How can a small helical binder hold a surface that mixes greasy side chains with charged ones and exposed backbone? The target, a YbaK/EbsC family protein from the Parcubacteria group, poses this problem with methionine, proline and phenylalanine residues set near lysines and a glutamate.

Target sequence: MAVPKKVINFLDKSAIKYDVINHRKVFTAFDKSKTLRVKESLIGKTVLLKLDKNIVITLVSGDRIIDLDKFNKIAAKAMGKEVKKVSIVKDKWIKENIKGIKIGAMPPFGQLWTIPVFIDKSLLEGSKIILNSGDNQHSIKMTPTGLKRSMPEYFEGSFSKKKILKKKE

Starting binder, a 76-residue minibinder: PSEEAYLEAFDRLVALFLRIKRLAGRSERAEEEAQRAYFRLHVNFRRLRKNESPEVIERRMRRFLERVAERLRRLQ

Backbone model:
């Protein structure tokens, strides 16, 4: 029913400006964009990936998907070696390893779980970003500058592509 | 040990990393070394947390960061 205390404490300690937005329960960036009446490009999706044996957080715009070929190059540079396999982390792993958050509402603040964060440059182009909070009925709004300042360090790159839109009848 | 104790230890290590990075040169090679060290700081902390106390982890990771600082100094 509320944003987890560890997320709020982290943001308050960061001394950045953010807003908590209350909304009905949503599970996708598209549904969140419709519920909040904002462009899907302003929604930040948190996607956990496994790079060989390592877990990482990626943050991409709601209207985009991860381009695995581009991401692999950025990840290899960050790791200092070739990345042989990239896969999406399943909800079971998140449930077992990331405590105190709702499934589908994983926030991008990886320091709270000692997980490295990669931010797609296209997400930083807007005036505001709407992020997962750890709760399905709350989101966190901040500027791109605020997002970058909320994290002591992160990896930035261009690793997304436009979603393939489903045809309408 | 409490989750808060681990987070506090990790926060101190990140603060030390940022200090080391501020003192490092701005060359492409120095930036790449700092980024790799930051990645390894996270991965190694998570791995060690499975079996070690915050105090042991912080001691080990401070030694790791000292080695990073030495490598960065050599790149200047």
């Amino acid at each position: 029913m509320a944003v987890p205390k560890k997320v709020i404490n982290f943001l308050d300690k960061s001394a950045i400006k953010y807003d908590v937005i209350n909304h009905r329960k949503v599970f996708t960036a598209f549904d969140k964009s419709k519920t909040l009446r904002v462009k899907e490009s302003l929604i930040g999706k948190t996607v956990l990936l496994k790079l060989d044996k390592n877990i990482v957080i990626t943050l991409v715009s709601g209207d985009r998907i991860i381009d695995l070929d581009k991401f692999n190059k950025i990840a290899a540079k960050a790791m200092g070696k070739e990345v042989k396999k990239v896969s999406i982390v399943k909800d079971k792993w998140i449930k077992e390893n990331i405590k105190g958050i709702k499934i589908g509402a994983m926030p991008p603040f990886g320091q709270l779980w000692t997980i490295p964060v990669f931010i797609d440059k296209s997400l930083l182009e807007g005036s505001k970003i709407i992020l997962n909070s750890g709760d399905n009925q709350h989101s966190i709004k901040m500027t791109p500058t605020g997002l970058k300042r909320s994290m002591p360090e992160y990896f930035e790159g261009s690793f997304s592509k436009k979603k393939i839109l489903k045809k309408k009848e | 040990p409490s989750e808060e104790a681990y987070l506090e230890a990790f926060d101190r290590l990140v603060a030390l990393f940022l200090r080391i990075k501020r003192l490092a040169g701005r060359s492409e090679r120095a930036e790449e070394e700092a980024q790799r060290a930051y990645f390894r700081l996270h991965v190694n902390f998570r791995r060690l947390r499975k079996n070690e106390s915050p105090e042991v982890i912080e001691r080990r990771m401070r030694r790791f960061l000292e080695r990073v600082a030495e490598r960065l100094r050599r790149l200047q």

Every structure and binding verdict here is computed, not measured. Each candidate carries one mutation in the binder and is compared with the template, the best design so far.

Q: Is F39L, in helix 2, predicted to weaken or strengthen the binder's grip?

A: Weaken it. The binder's Phe39 lies against the target's Asn54, Val56, Met79, Pro116, Phe118 and Phe155. Leucine picks up Ala78 but loses Asn54, Val56 and Phe118, so it probably underfills this largely hydrophobic pocket.

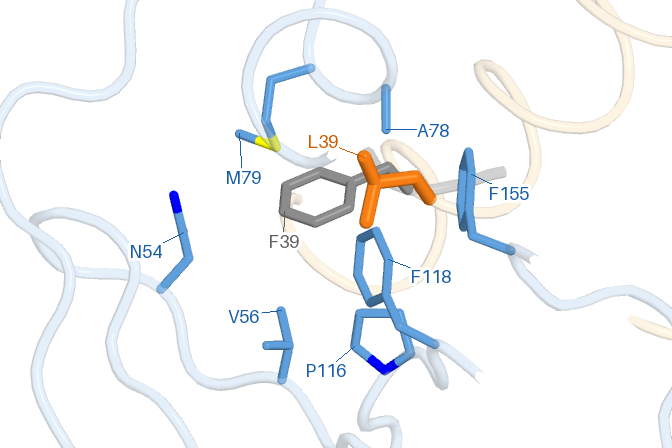
F39L, with the old side chain gray, the new one orange, and target residues including Val56, Met79 and Phe118 blue. Only one of the repeated predictions is pictured each time, with dashes for its possible hydrogen bonds; the text counts only contacts that most of the models share.

Q: Does the Q35I variant, in helix 2, enhance predicted binding?

A: No, it is essentially unaltered. Isoleucine keeps glutamine's contact with the target's Phe155 and adds Ala78, but the extra nonpolar contact brings no evident benefit.

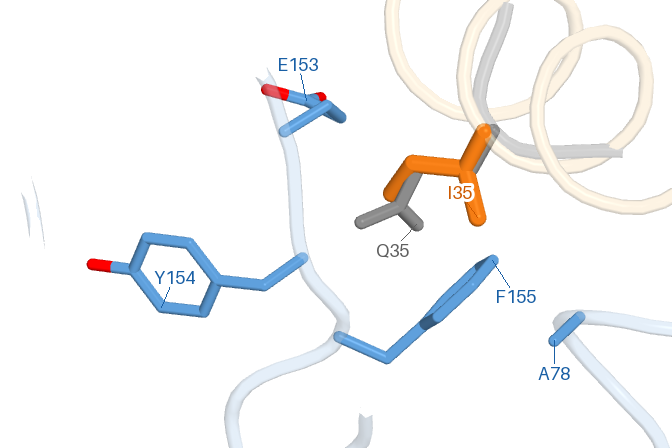
Q35I beside the target's Ala78 and Phe155.

Q: Say we put R36F into helix 2. Gain, loss, or no real change in predicted binding?

A: Loss. Arginine and phenylalanine both rest on the target's Met79 and Gly80, so the contacts do not explain it. A broad, rigid ring may sit less comfortably here.

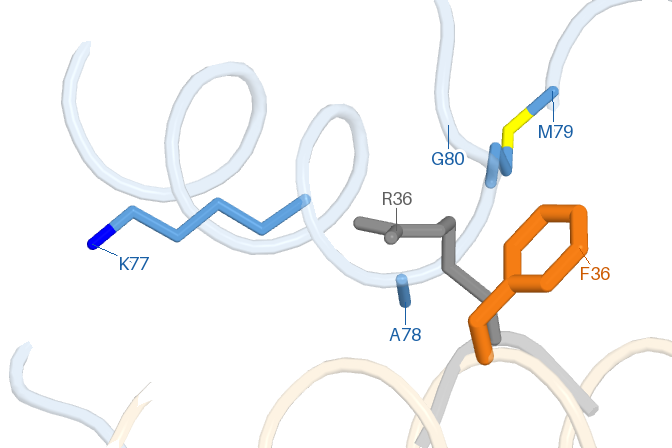
R36F with the target's Met79 and Gly80.

Q: Does E32Q, in helix 2, loosen or tighten the modelled grip?

A: Neither, to any real degree. The binder's Glu32 forms a salt bridge with the target's Lys77, which neutral glutamine only grazes. That charge pair appears dispensable.

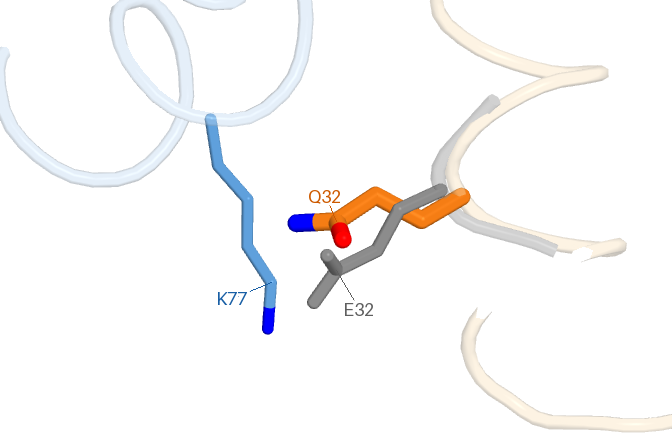
E32Q next to the target's Lys77.

Q: Is the L18F variant, in helix 1, expected to bind better?

A: No, worse. Both side chains meet the target's Pro152, and the binder's Lys21 gains packing against target Glu153. The contacts give no clear cause, though the ring may be too bulky.

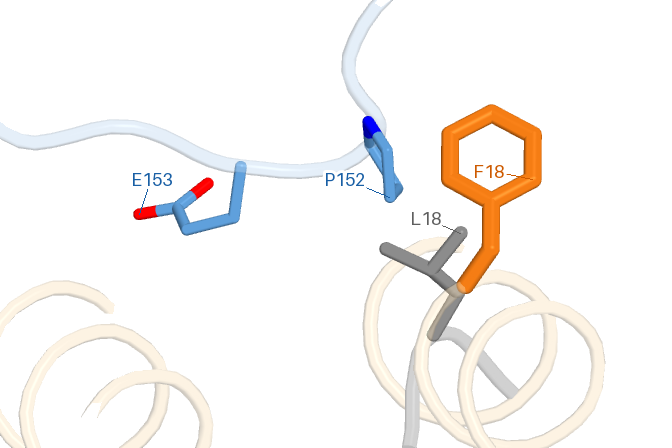
L18F near the target's Pro152 and Glu153.

Q: Suppose helix 1 carries L7K. Predicted gain, loss, or no real change?

A: A large loss. The binder's Leu7 nestles against the target's Leu112, whereas the lysine variant cannot be placed on the target with confidence. Replacing a hydrophobic contact with a positive charge, near the target's Lys6 and Lys13, is a plausible cause.

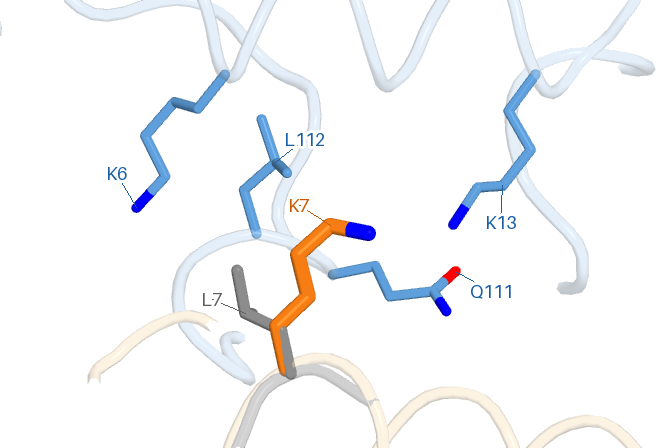
L7K laid onto the earlier design's pose, with the target's Lys6, Lys13, Gln111 and Leu112.

Q: Would F17Y, in helix 1, weaken or strengthen the predicted grip?

A: Strengthen it. The binder's Phe17 hardly reaches the target's Glu153, while tyrosine leans on it and forms a hydrogen bond. The added hydroxyl suits a carboxylate, which probably explains the gain despite a lost salt bridge between binder Asp11 and target Lys13. This candidate becomes the template.

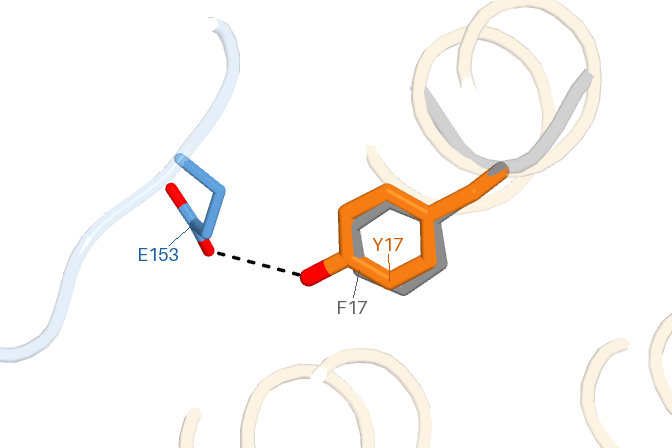
F17Y with the target's Glu153.

Q: Does the Y38F variant, in helix 2, improve computed binding?

A: No, it stays about level. With or without its hydroxyl, the ring lies against the target's Glu153 and Phe155, so that group seems to contribute little.

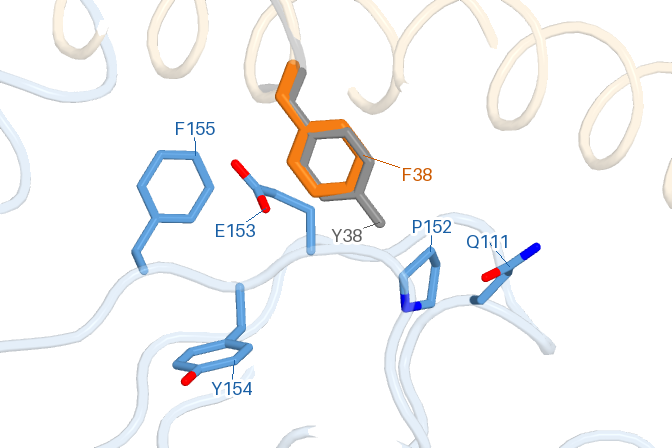
Y38F beside the target's Glu153 and Phe155.

Q: Say we engineer V43T into helix 2. Do the predictions show gain, loss, or no real change?

A: No real change. Threonine has nearly the shape of valine and keeps its contact with the target's Asn54. A polar neighbor like this presumably tolerates the hydroxyl.

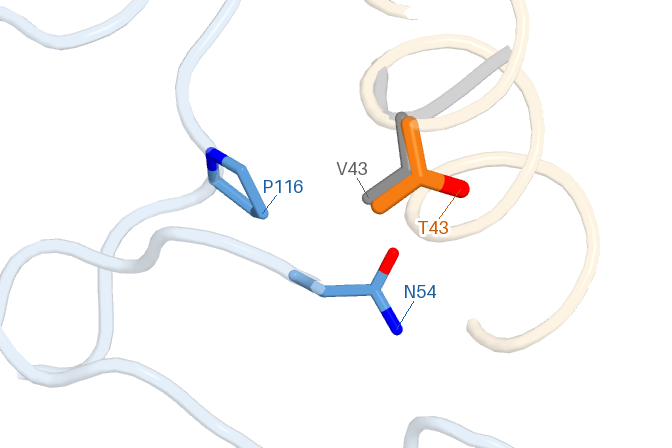
V43T near the target's Asn54 and Pro116.

Q: Is the grip predicted to be weaker or stronger with R36I, in helix 2?

A: Neither. Isoleucine retains arginine's contacts with the target's Met79 and Gly80, suggesting that the charge is unnecessary. The binder's Tyr17 hydrogen bond and Glu32 salt bridge also drop out of this model, so no single modelled bond should be trusted too far.

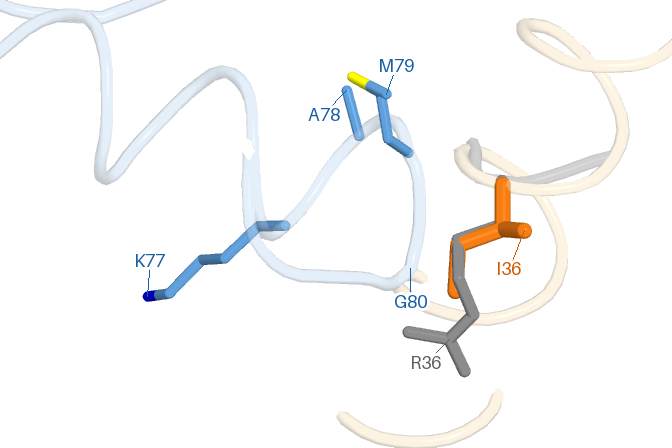
R36I with the target's Met79 and Gly80.

Q: Does the V43L variant, in helix 2, enhance modelled binding?

A: No, it reduces it. Leucine keeps the target's Asn54 and reaches Pro116 too. Elsewhere, binder Arg40 gains a hydrogen bond to the target's Met79 backbone, while binder Glu3 loses its salt bridge to target Lys6. Since threonine is tolerated, the site may prefer a compact, beta-branched side chain.

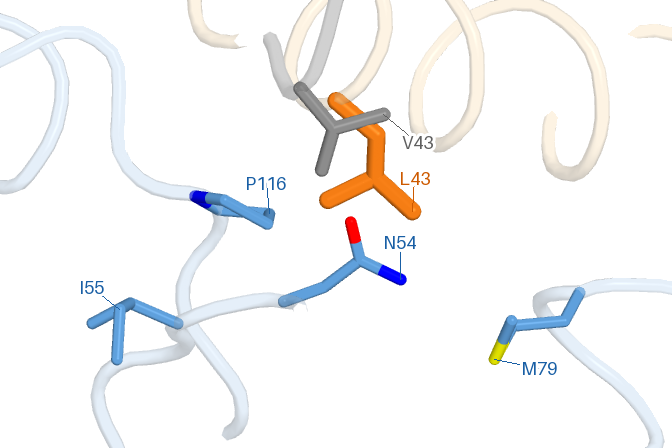
V43L among the target's Asn54, Met79 and Pro116.

Q: Suppose R36N goes into helix 2. Expected gain, loss, or no real change?

A: No real change. Asparagine trades arginine's packing on the target's Met79 and Gly80 for hydrogen bonds to the backbone of Lys77 and Ala78. This position seems to accept varied chemistry, with only the aromatic ring faring worse.

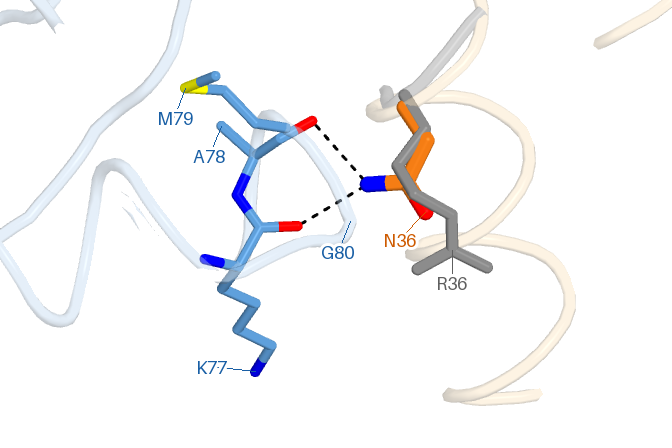
R36N beside the target's Lys77, Ala78, Met79 and Gly80.

Q: Does Y38A, in helix 2, weaken or strengthen the computed grip?

A: Neither. Even alanine touches the target's Glu153 and Phe155, as tyrosine does. The binder's Tyr17, Lys21 and Glu32 lose polar bonds, while its His42 and Val43 gain contacts with target Glu153 and Pro116, respectively. The ring seems optional, perhaps because its neighbors compensate.

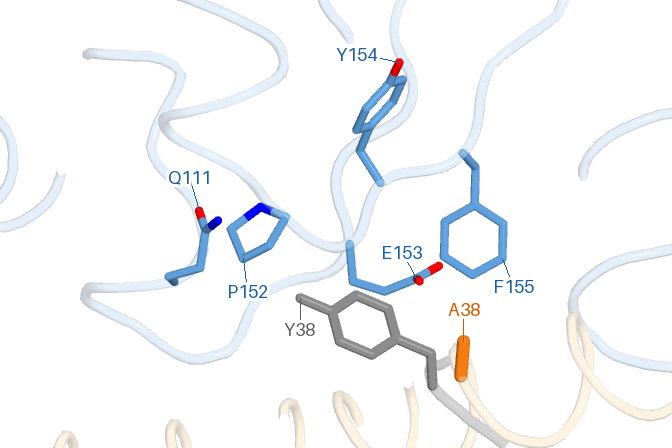
Y38A with the target's Glu153 and Phe155.

Q: Is the K21R variant, in helix 1, predicted to enhance binding?

A: No, the prediction is much the same. The binder's Lys21 forms a salt bridge with the target's Glu153, which arginine scarcely touches. This pairing, too, appears to carry little weight.

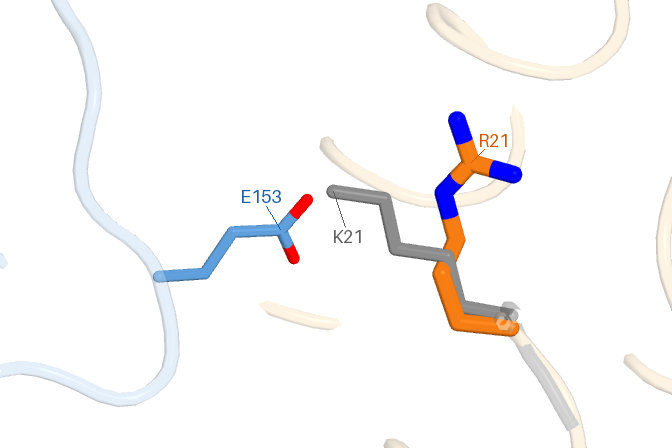
K21R near the target's Glu153.

Q: Say we build F39H into helix 2. Gain, loss, or no real change in modelled binding?

A: A large loss. In this template, the binder's Phe39 contacts the target's Asn54, Val56, Ala78, Met79, Pro116, Phe118 and Phe155. Histidine keeps only Met79. Taken with the leucine result, this suggests that the pocket needs both size and hydrophobicity, which a smaller, polar ring cannot supply.

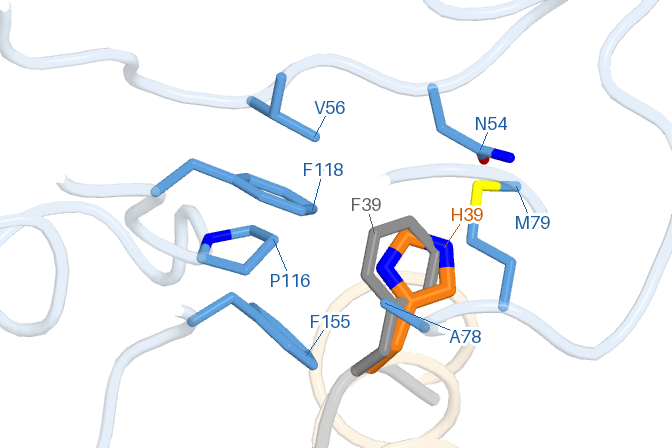
F39H among the target's Val56, Met79, Pro116, Phe118 and Phe155.

Q: Is H42V, in helix 2, predicted to weaken or strengthen the grip?

A: Strengthen it. Valine meets the same target residues as histidine: Thr114, Ile115 and Pro116. The binder's Val43 now reaches Pro116, while its Arg36 leaves target Met79. A compact nonpolar side chain may suit this mostly nonpolar loop better, although the contacts alone do not establish why. This candidate becomes the template.

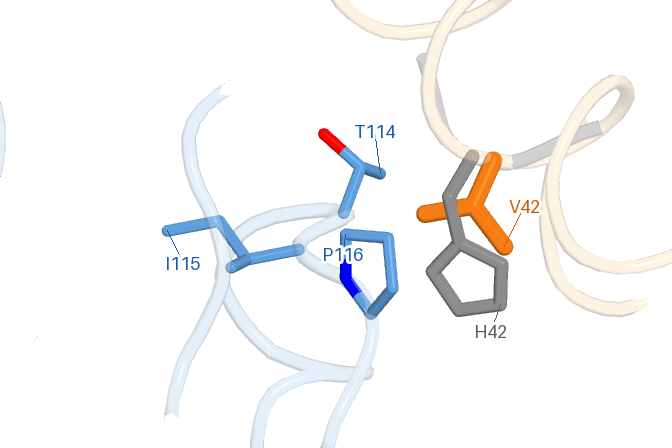
H42V against the target's Thr114, Ile115 and Pro116.

The best design overall carries F17Y and H42V. It is predicted to bind far better than the starting binder, and its interface is modelled with confidence.

Final sequence: PSEEAYLEAFDRLVALYLRIKRLAGRSERAEEEAQRAYFRLVVNFRRLRKNESPEVIERRMRRFLERVAERLRRLQ

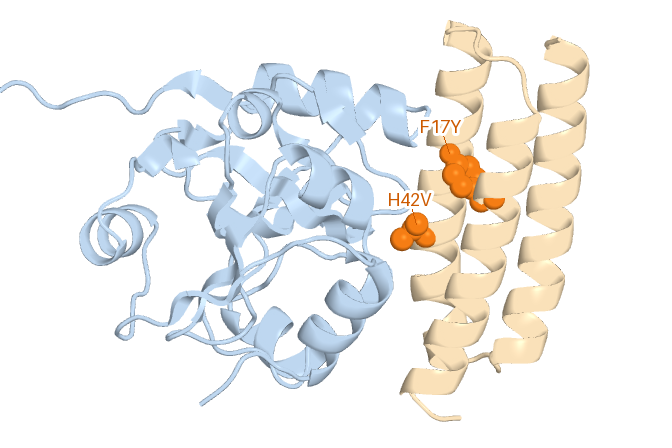
The final complex, with the target pale blue, the binder pale orange, and the F17Y and H42V side chains as orange spheres.

For this target, the predictions favor a binder anchored by hydrophobic side chains: phenylalanine at position 39, in the pocket lined by the target's Val56, Met79, Pro116, Phe118 and Phe155, and leucine at 7, against target Leu112. They also favor tyrosine at 17 to engage target Glu153, and valine at 42 on the target loop from Thr114 to Pro116. Leucine suits binder position 18, and valine or threonine suits 43.

Binder positions 21, 32, 35 and 38 tolerate the mutations tried, and 36 accepts arginine, isoleucine or asparagine. The predictions argue against lysine at 7, a smaller or more polar residue at 39, phenylalanine at 18 or 36, and leucine at 43. Here, a side chain's fit to its surroundings appears to matter more than simply adding contacts or keeping every salt bridge.